Engineer: This site on a Pseudoclavibacter N-acetyltransferase mixes charged helical side chains, hydrophobic patches and exposed backbone. How can a nanobody satisfy all three? Here are the sequences, each numbered sequentially rather than by an antibody scheme.

Target: MDGMSGTVFRQDTESERFVLRDEEGALLSAVDYRVNGPVIALTHVFTPPALRGRGWAAEAMRHTVDHIAQQGDLRVRPSCWYAARWFERHPERASLLVDASAAH

Starting nanobody: QVQLVESGGGLVQPGGSLRLSCAASGSTSSISAMGWYRQAPGEQRESVASMDSEGEATYADSVKGRFTISRDNAKNTVALQMNSLKPEDTAVYYCHALSWRGFVARVYWGQGTQVTVSS

Computed backbone of the complex, before any changes:
Amino acid sequence: MDGMSGTVFRQDTESERFVLRDEEGALLSAVDYRVNGPVIALTHVFTPPALRGRGWAAEAMRHTVDHIAQQGDLRVRPSCWYAARWFERHPERASLLVDASAAH
Amino acid sequence: QVQLVESGGGLVQPGGSLRLSCAASGSTSSISAMGWYRQAPGEQRESVASMDSEGEATYADSVKGRFTISRDNAKNTVALQMNSLKPEDTAVYYCHALSWRGFVARVYWGQGTQVTVSS
């Protein structure tokens, strides 16, 4: 348990959010989502103010995107500025995004 | 709406080179990242090379050292220089672009250009 270890990632389906906690259960960051048909919208990314600037939001996003990719049945719509910027910085994950060219 | 048009595909012998180009048109001011994917028959589309809005490139391990991605932001083009081509590189190559509008990100894909590496 070295470096970035010591975190627990979980999808909370009742509250519709992905949650990253430390091993003591304290919230590090969360990603709110909404599912509509084949699309999962990422609507808000939250990090407690005292923990901002330490990379927790980016870690929560990475875990969220990896989880969605593993399930394989949803396309992602980043619907807040943090989620959209995360995909800009990770263009190799572009195949997960909602395909705008096919819509019309 | 953004449209992407690839060019530069073709038939080449192993060890040869090709240069792919992709031109974006339409609402191009919203484009932040561009890149290349490829798809061989019966396989999933896989990332080959991508360049983010800050000009940082990412490559698939299988093409590292052989392929080079570049962008001309003034012309809204992205290119892929492919050297030391192998039969395993045979695929349809797709350009993609990431676009932002109102905090919503989406991806656009081109129609693809065929690359065939054969003796």
């Amino acid at each position: 348990m070295d470096g970035m270890s010591g975190t627990v990632f979980r999808q909370d389906t009742e509250s519709e959010r992905f949650v990253l906690r430390d091993e003591e259960g304290a919230l590090l960051s969360a990603v709110d989502y909404r599912v509509n048909g084949p699309v999962i919208a990422l609507t808000h990314v939250f990090t407690p103010p005292a923990l901002r600037g330490r990379g927790w939001a980016a870690e929560a996003m990475r875990h969220t995107v990896d989880h969605i990719a593993q399930q394989g049945d949803l396309r992602v719509r980043p619907s807040c500025w943090y989620a959209a910027r995360w995909f800009e910085r990770h263009p190799e994950r572009a195949s997960l995004l909602v395909d705008a060219s096919a819509a019309h | 709406q953004v449209q992407l048009v690839e060019s530069g595909g073709g038939l080449v012998q192993p060890g040869g080179s090709l240069r792919l180009s992709c031109a974006a048109s339409g609402s191009t001011s919203s484009i932040s990242a561009m890149g290349w994917y490829r798809q061989a028959p019966g396989e999933q589309r896989e990332s080959v090379a991508s360049m983010d809005s800050e000009g940082e490139a990412t490559y698939a391990d299988s093409v590292k050292g052989r392929f080079t991605i570049s962008r001309d932001n003034a012309k809204n083009t992205v290119a892929l220089q492919m050297n030391s081509l192998k039969p395993e590189d045979t695929a349809v190559y797709y350009c993609h672009a990431l676009s932002w509008r109102g905090f919503v990100a989406r991806v656009y894909w081109g129609q693809g250009t065929q690359v065939t590496v054969s003796s």

Analyst: Every structure and binding effect here comes from computation, not measurement. At the start, CDR1 and CDR2 sit against target E88 and P91. CDR3 makes backbone hydrogen bonds to target P78, C80, V98 and A100, while framework Y37 and W109 rest on target S95.

Engineer: What does A105F do in CDR3?

Analyst: It brings a large predicted loss. A105 lies against target P78 and A84, bonding to the P78 backbone. With phenylalanine, no reliable pose emerges, perhaps because the rigid ring needs too much room.

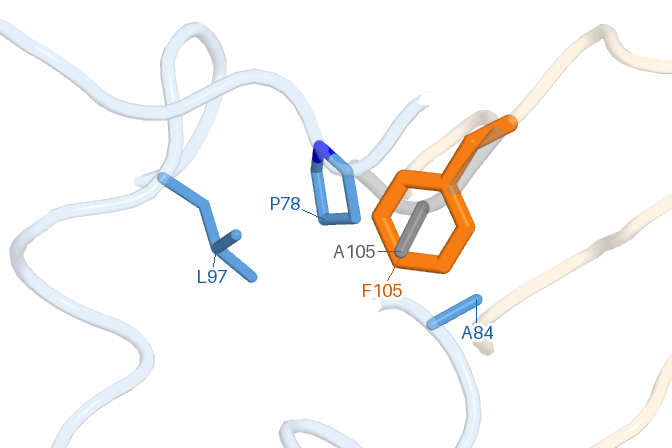
A105F beside target P78, A84 and L97, with the old side chain gray, the new one orange and target residues blue. The close-ups each come from a single predicted structure, whose polar contacts are dashed; the text goes by what most predictions agree on, which may be fewer bonds.

Engineer: And A105L?

Analyst: The predicted effect is positive, and this becomes the baseline. Leucine gives up the P78 contacts but touches target A84, F87 and E88. Binder S32 and W100 gain hydrogen bonds to E88, while S53 loses its own. Leucine probably fills space that alanine leaves empty, without the bulk of a ring.

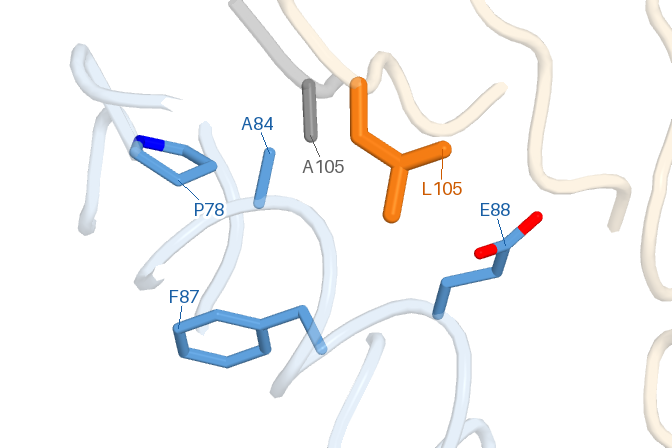
A105L with target P78, A84, F87 and E88.

Engineer: What about S50K in CDR2?

Analyst: It ranks far worse. S50 sits against target P91, and the lysine variant has no dependable pose. A long, charged side chain may be hard to accommodate against that nonpolar ring.

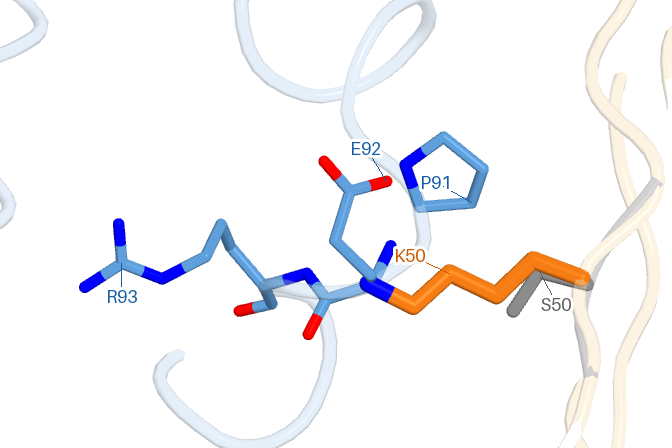
S50K laid onto the earlier pose, with target P91, E92 and R93.

Engineer: How does V107F fare in CDR3?

Analyst: It is computed to be strongly unfavorable. Phenylalanine keeps valine's contact with target L97 and backbone bond to A100, and also reaches A94 and S95. Those extra contacts do not explain the loss, though the ring could be crowding the interface.

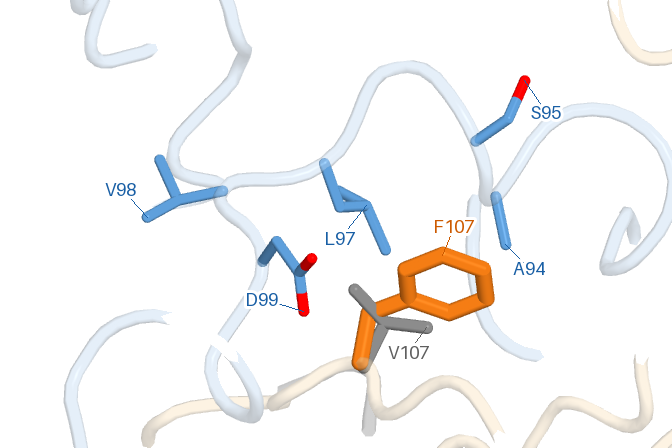
V107F with target A94, S95, L97, V98 and D99.

Engineer: What happens with S32H+A33I+V104I+Y108I?

Analyst: The combination is expected to hurt badly. In the baseline, S32 hydrogen-bonds to target E88, A33 touches P91, V104 grazes P78 and Y108 rests on A100. The variant cannot be placed with confidence. Enlarging both CDR1 residues may cause crowding, but no mutation is isolated.

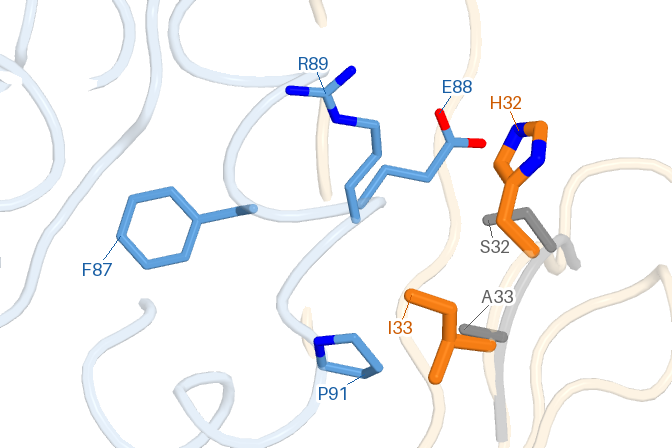
A33I and S32H laid onto the earlier pose, with target F87, E88, R89 and P91.

Engineer: And S50K+W100V+V107F+Y108F?

Analyst: The predicted effect is strongly negative, with no trustworthy pose. Valine cannot make W100's side-chain hydrogen bond to target E88 and offers less surface to W81 and A84. But S50K and V107F each rank far worse alone, so this says little about the other two.

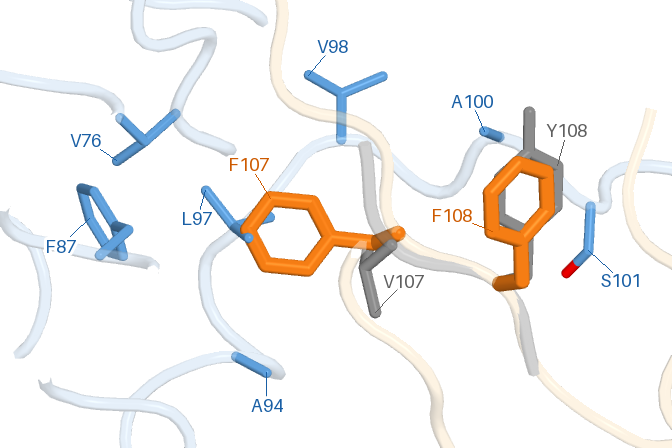
V107F and Y108F laid onto the earlier pose, with target V76, F87, A94, L97, V98, A100 and S101.

Engineer: What does L98T do in CDR3?

Analyst: It ranks much worse. L98 leans on target P91, whereas threonine leaves the pose uncertain. A shorter, polar side chain probably covers this hydrophobic patch poorly.

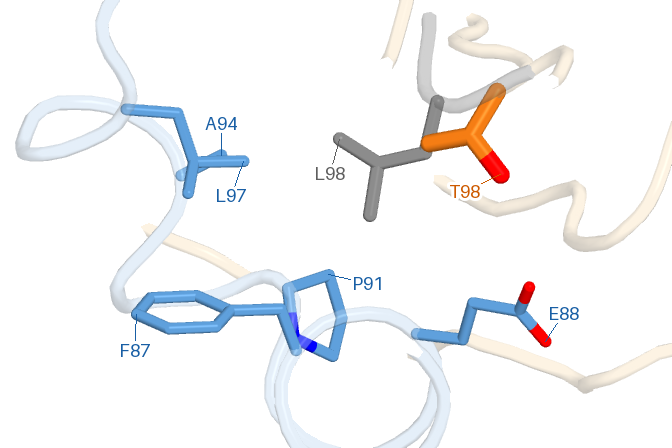
L98T with target F87, E88, P91, A94 and L97.

Engineer: And L98I?

Analyst: The predicted effect is neutral, so leucine stays. Isoleucine keeps target P91 and adds A94 and L97, while binder W100 loses target W81. Together with the threonine result, this suggests that hydrophobic bulk matters here more than exact branching.

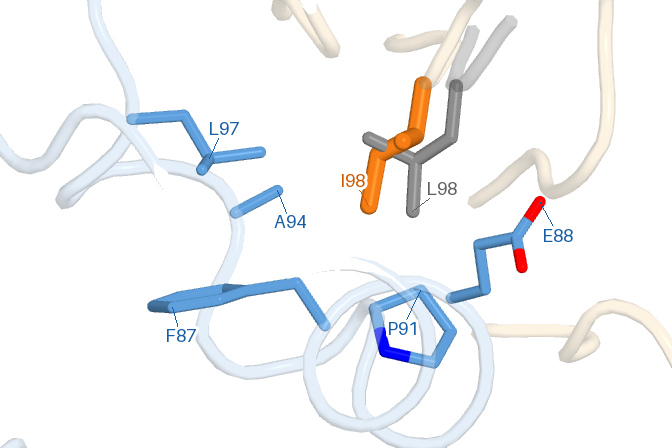
L98I with target F87, E88, P91, A94 and L97.

Engineer: How about E54H in CDR2?

Analyst: It ranks about the same and is not kept. E54 only brushes target R85, and histidine makes no lasting contact, so there seems little to lose in this pose.

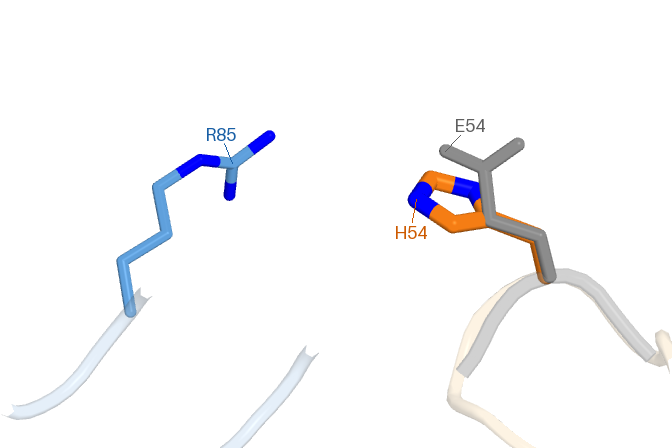
E54H with target R85.

Engineer: What about D52L, in the same loop?

Analyst: That is a predicted gain, and it joins the baseline. Aspartate rests on target P91, while leucine only skims E88. The contacts do not explain the gain, but removing a negative charge near E88 might.

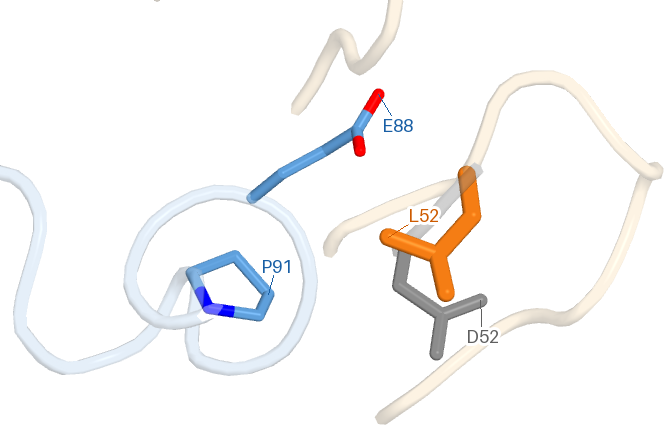
D52L with target E88 and P91.

Engineer: And E56R, also in CDR2?

Analyst: The ranking is essentially unchanged, so glutamate remains. E56 has no persistent target contact, and arginine brings a like charge near target R89. Solvent exposure may soften any repulsion.

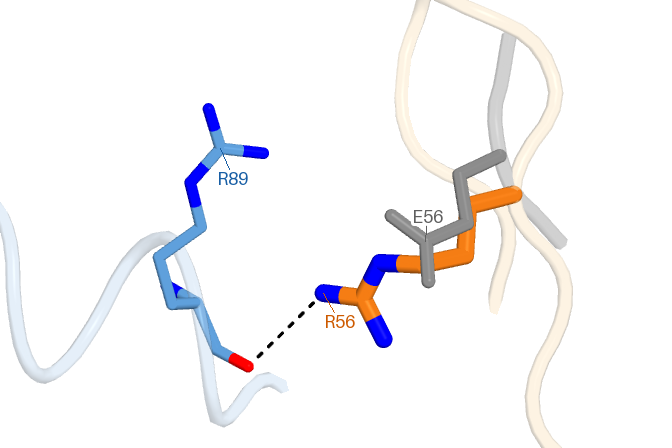
E56R with target R89.

Engineer: How does S32T+F103Y+V107I+Y108D compare?

Analyst: It gives a large predicted loss. T32 keeps the hydrogen bond to target E88, position 103 stays marginal, and I107 retains valine's contacts and adds A94. However, D108 barely meets target A100, where tyrosine covers A100 and S101, and binder W109 loses D99 and S101. Looser packing there is a plausible cause, though the mutations are not separated.

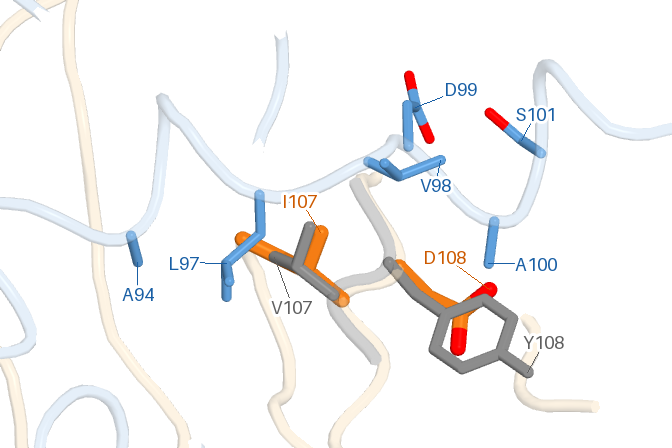
V107I and Y108D with target A94, L97, V98, D99, A100 and S101.

Engineer: What does V104T do in CDR3?

Analyst: It is computed to be favorable and is carried forward. Valine lightly touches target R77 and P78, and threonine is just as lightly placed by P78, S79 and A84. Such faint contacts give no clear explanation, although a hydroxyl may suit a partly exposed position.

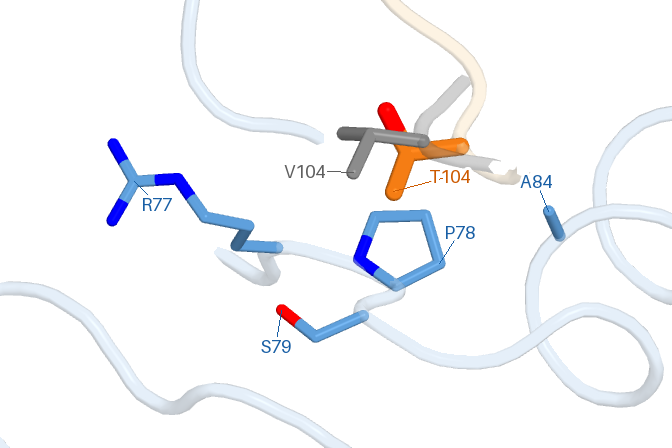
V104T with target R77, P78, S79 and A84.

Engineer: What about S32G+S50Y+F103Y+V107P?

Analyst: This variant ranks far worse. Y50 adds a hydrogen bond to target E92, and Y103 settles on C80 and W81. But G32 loses the hydrogen bond to E88, and P107, which has no amide hydrogen, loses the backbone bond to A100. Either loss could contribute.

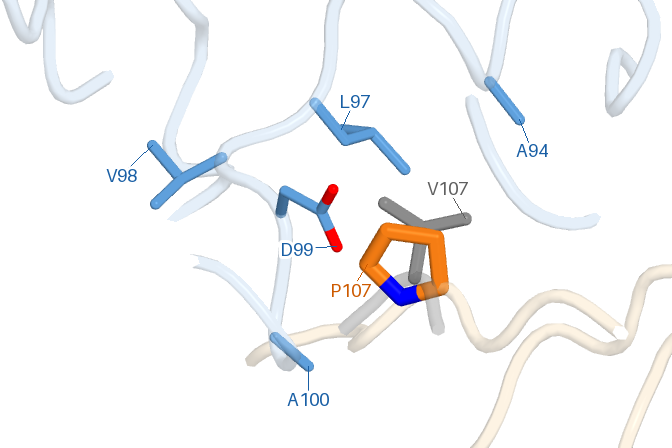
V107P with target A94, L97, V98, D99 and A100.

Engineer: And W100R+F103Y+T104G+R106S, all in CDR3?

Analyst: The set is expected to help and becomes the baseline. R100 trades tryptophan's broad packing on the target helix for a salt bridge with E88, while Y103, G104 and S106 touch the target only lightly. Binder E54 and E56 now form salt bridges with target R85 and R89, and T58 reaches P91, although L105 loses F87. Better charge pairing may be responsible, but no single mutation can take the credit.

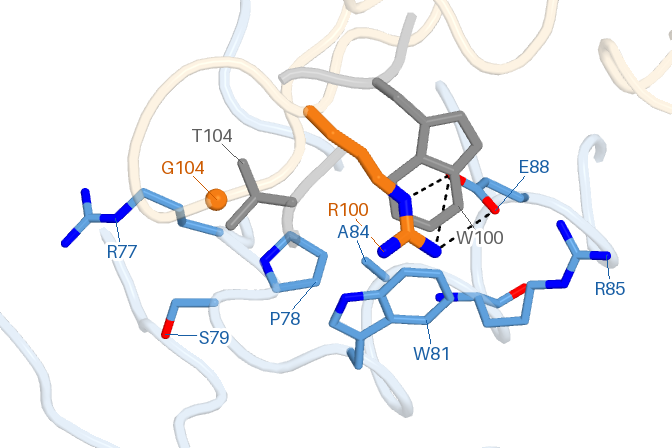
W100R and T104G with target R77, P78, S79, W81, A84, R85 and E88.

Engineer: What happens with S50A+L52I+G104L+V107D?

Analyst: The predicted effect is very negative, and the nanobody adopts a different pose. Position 50 moves from target P91 to G37 and P38, and position 52 from E88 to D73 and L74. D107 pairs with target R75, abandoning L97 and the backbone bonds to V98 and A100. A charge may be unwelcome against L97, but the other mutations could also drive the shift.

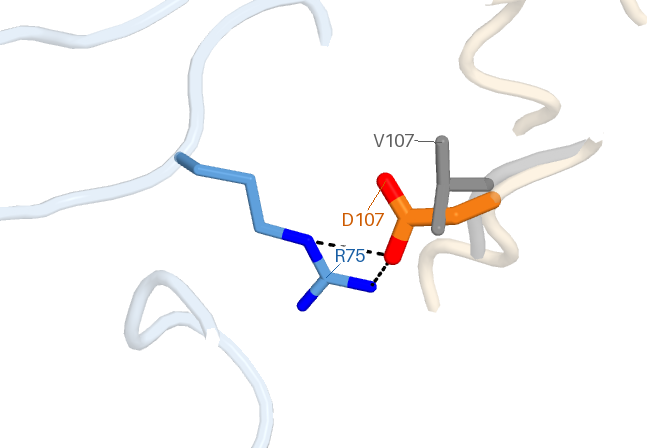
V107D with target R75, the old binder laid onto the new pose.

Engineer: What about L52D, which restores the starting residue?

Analyst: It is computed to be unfavorable, so leucine stays. Aspartate swaps leucine's contact with target E88 for P91 and a salt bridge to R89. Meanwhile, binder T58 loses target P91, and Y37 loses its P91 backbone bond and A94 packing. Those losses may outweigh the bridge, and both directions of the swap favor leucine.

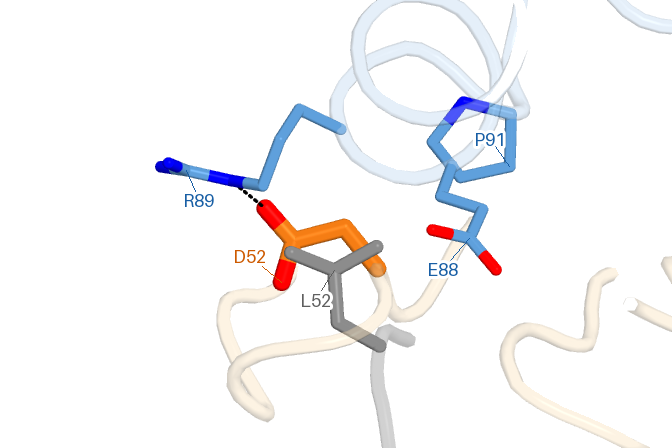
L52D with target E88, R89 and P91, the old binder laid onto the new pose.

Engineer: And S32N in CDR1?

Analyst: It ranks worse and is dropped. Asparagine keeps serine's hydrogen bond to target E88 and adds packing there, but binder L98 and L105 both lose target L97. The larger side chain may nudge CDR3 off that patch.

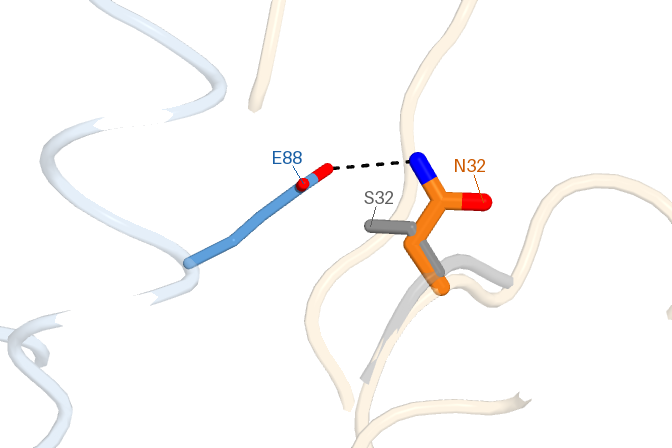
S32N with target E88.

Engineer: Which design ranks best overall?

Analyst: The one with D52L+W100R+F103Y+V104G+A105L+R106S. It ranks far better than the start, with a confidently predicted interface.

Its sequence: QVQLVESGGGLVQPGGSLRLSCAASGSTSSISAMGWYRQAPGEQRESVASMLSEGEATYADSVKGRFTISRDNAKNTVALQMNSLKPEDTAVYYCHALSRRGYGLSVYWGQGTQVTVSS

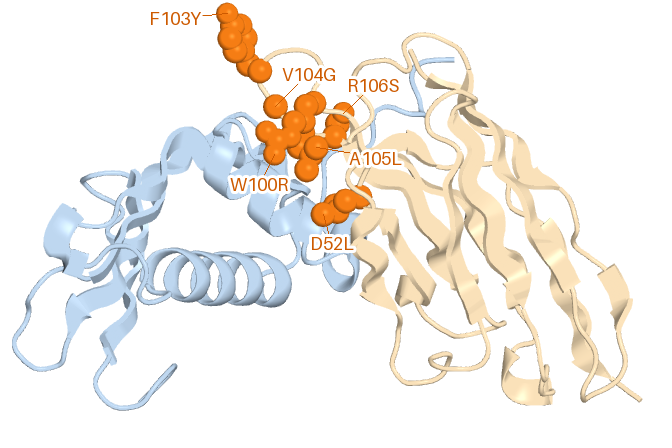
The whole final complex, with the target pale blue, the binder pale orange and side chains that differ from the start as orange spheres.

Engineer: What does this target want from a binder?

Analyst: The predictions favor medium-sized aliphatic side chains around target L97: leucine at binder 105, leucine or isoleucine at 98, and valine at 107. Backbone hydrogen bonds from L105 to target P78, and from V107 to V98 and A100, hold CDR3 alongside. Binder Y37, Y108 and W109 add aromatic packing on target A94, S95, A100 and S101.

Around target E88, they favor serine at binder 32 and leucine rather than aspartate at 52. The best design also pairs binder R100, E54 and E56 with target E88, R85 and R89, though these bridges are not tested individually. Binder 104 prefers threonine to valine, and glycine fits within the retained combination.

The predictions argue against phenylalanine at binder 105 or 107, threonine at 98, lysine at 50 and asparagine at 32. An added contact, even a salt bridge, is not expected to help reliably, especially when packing elsewhere is lost.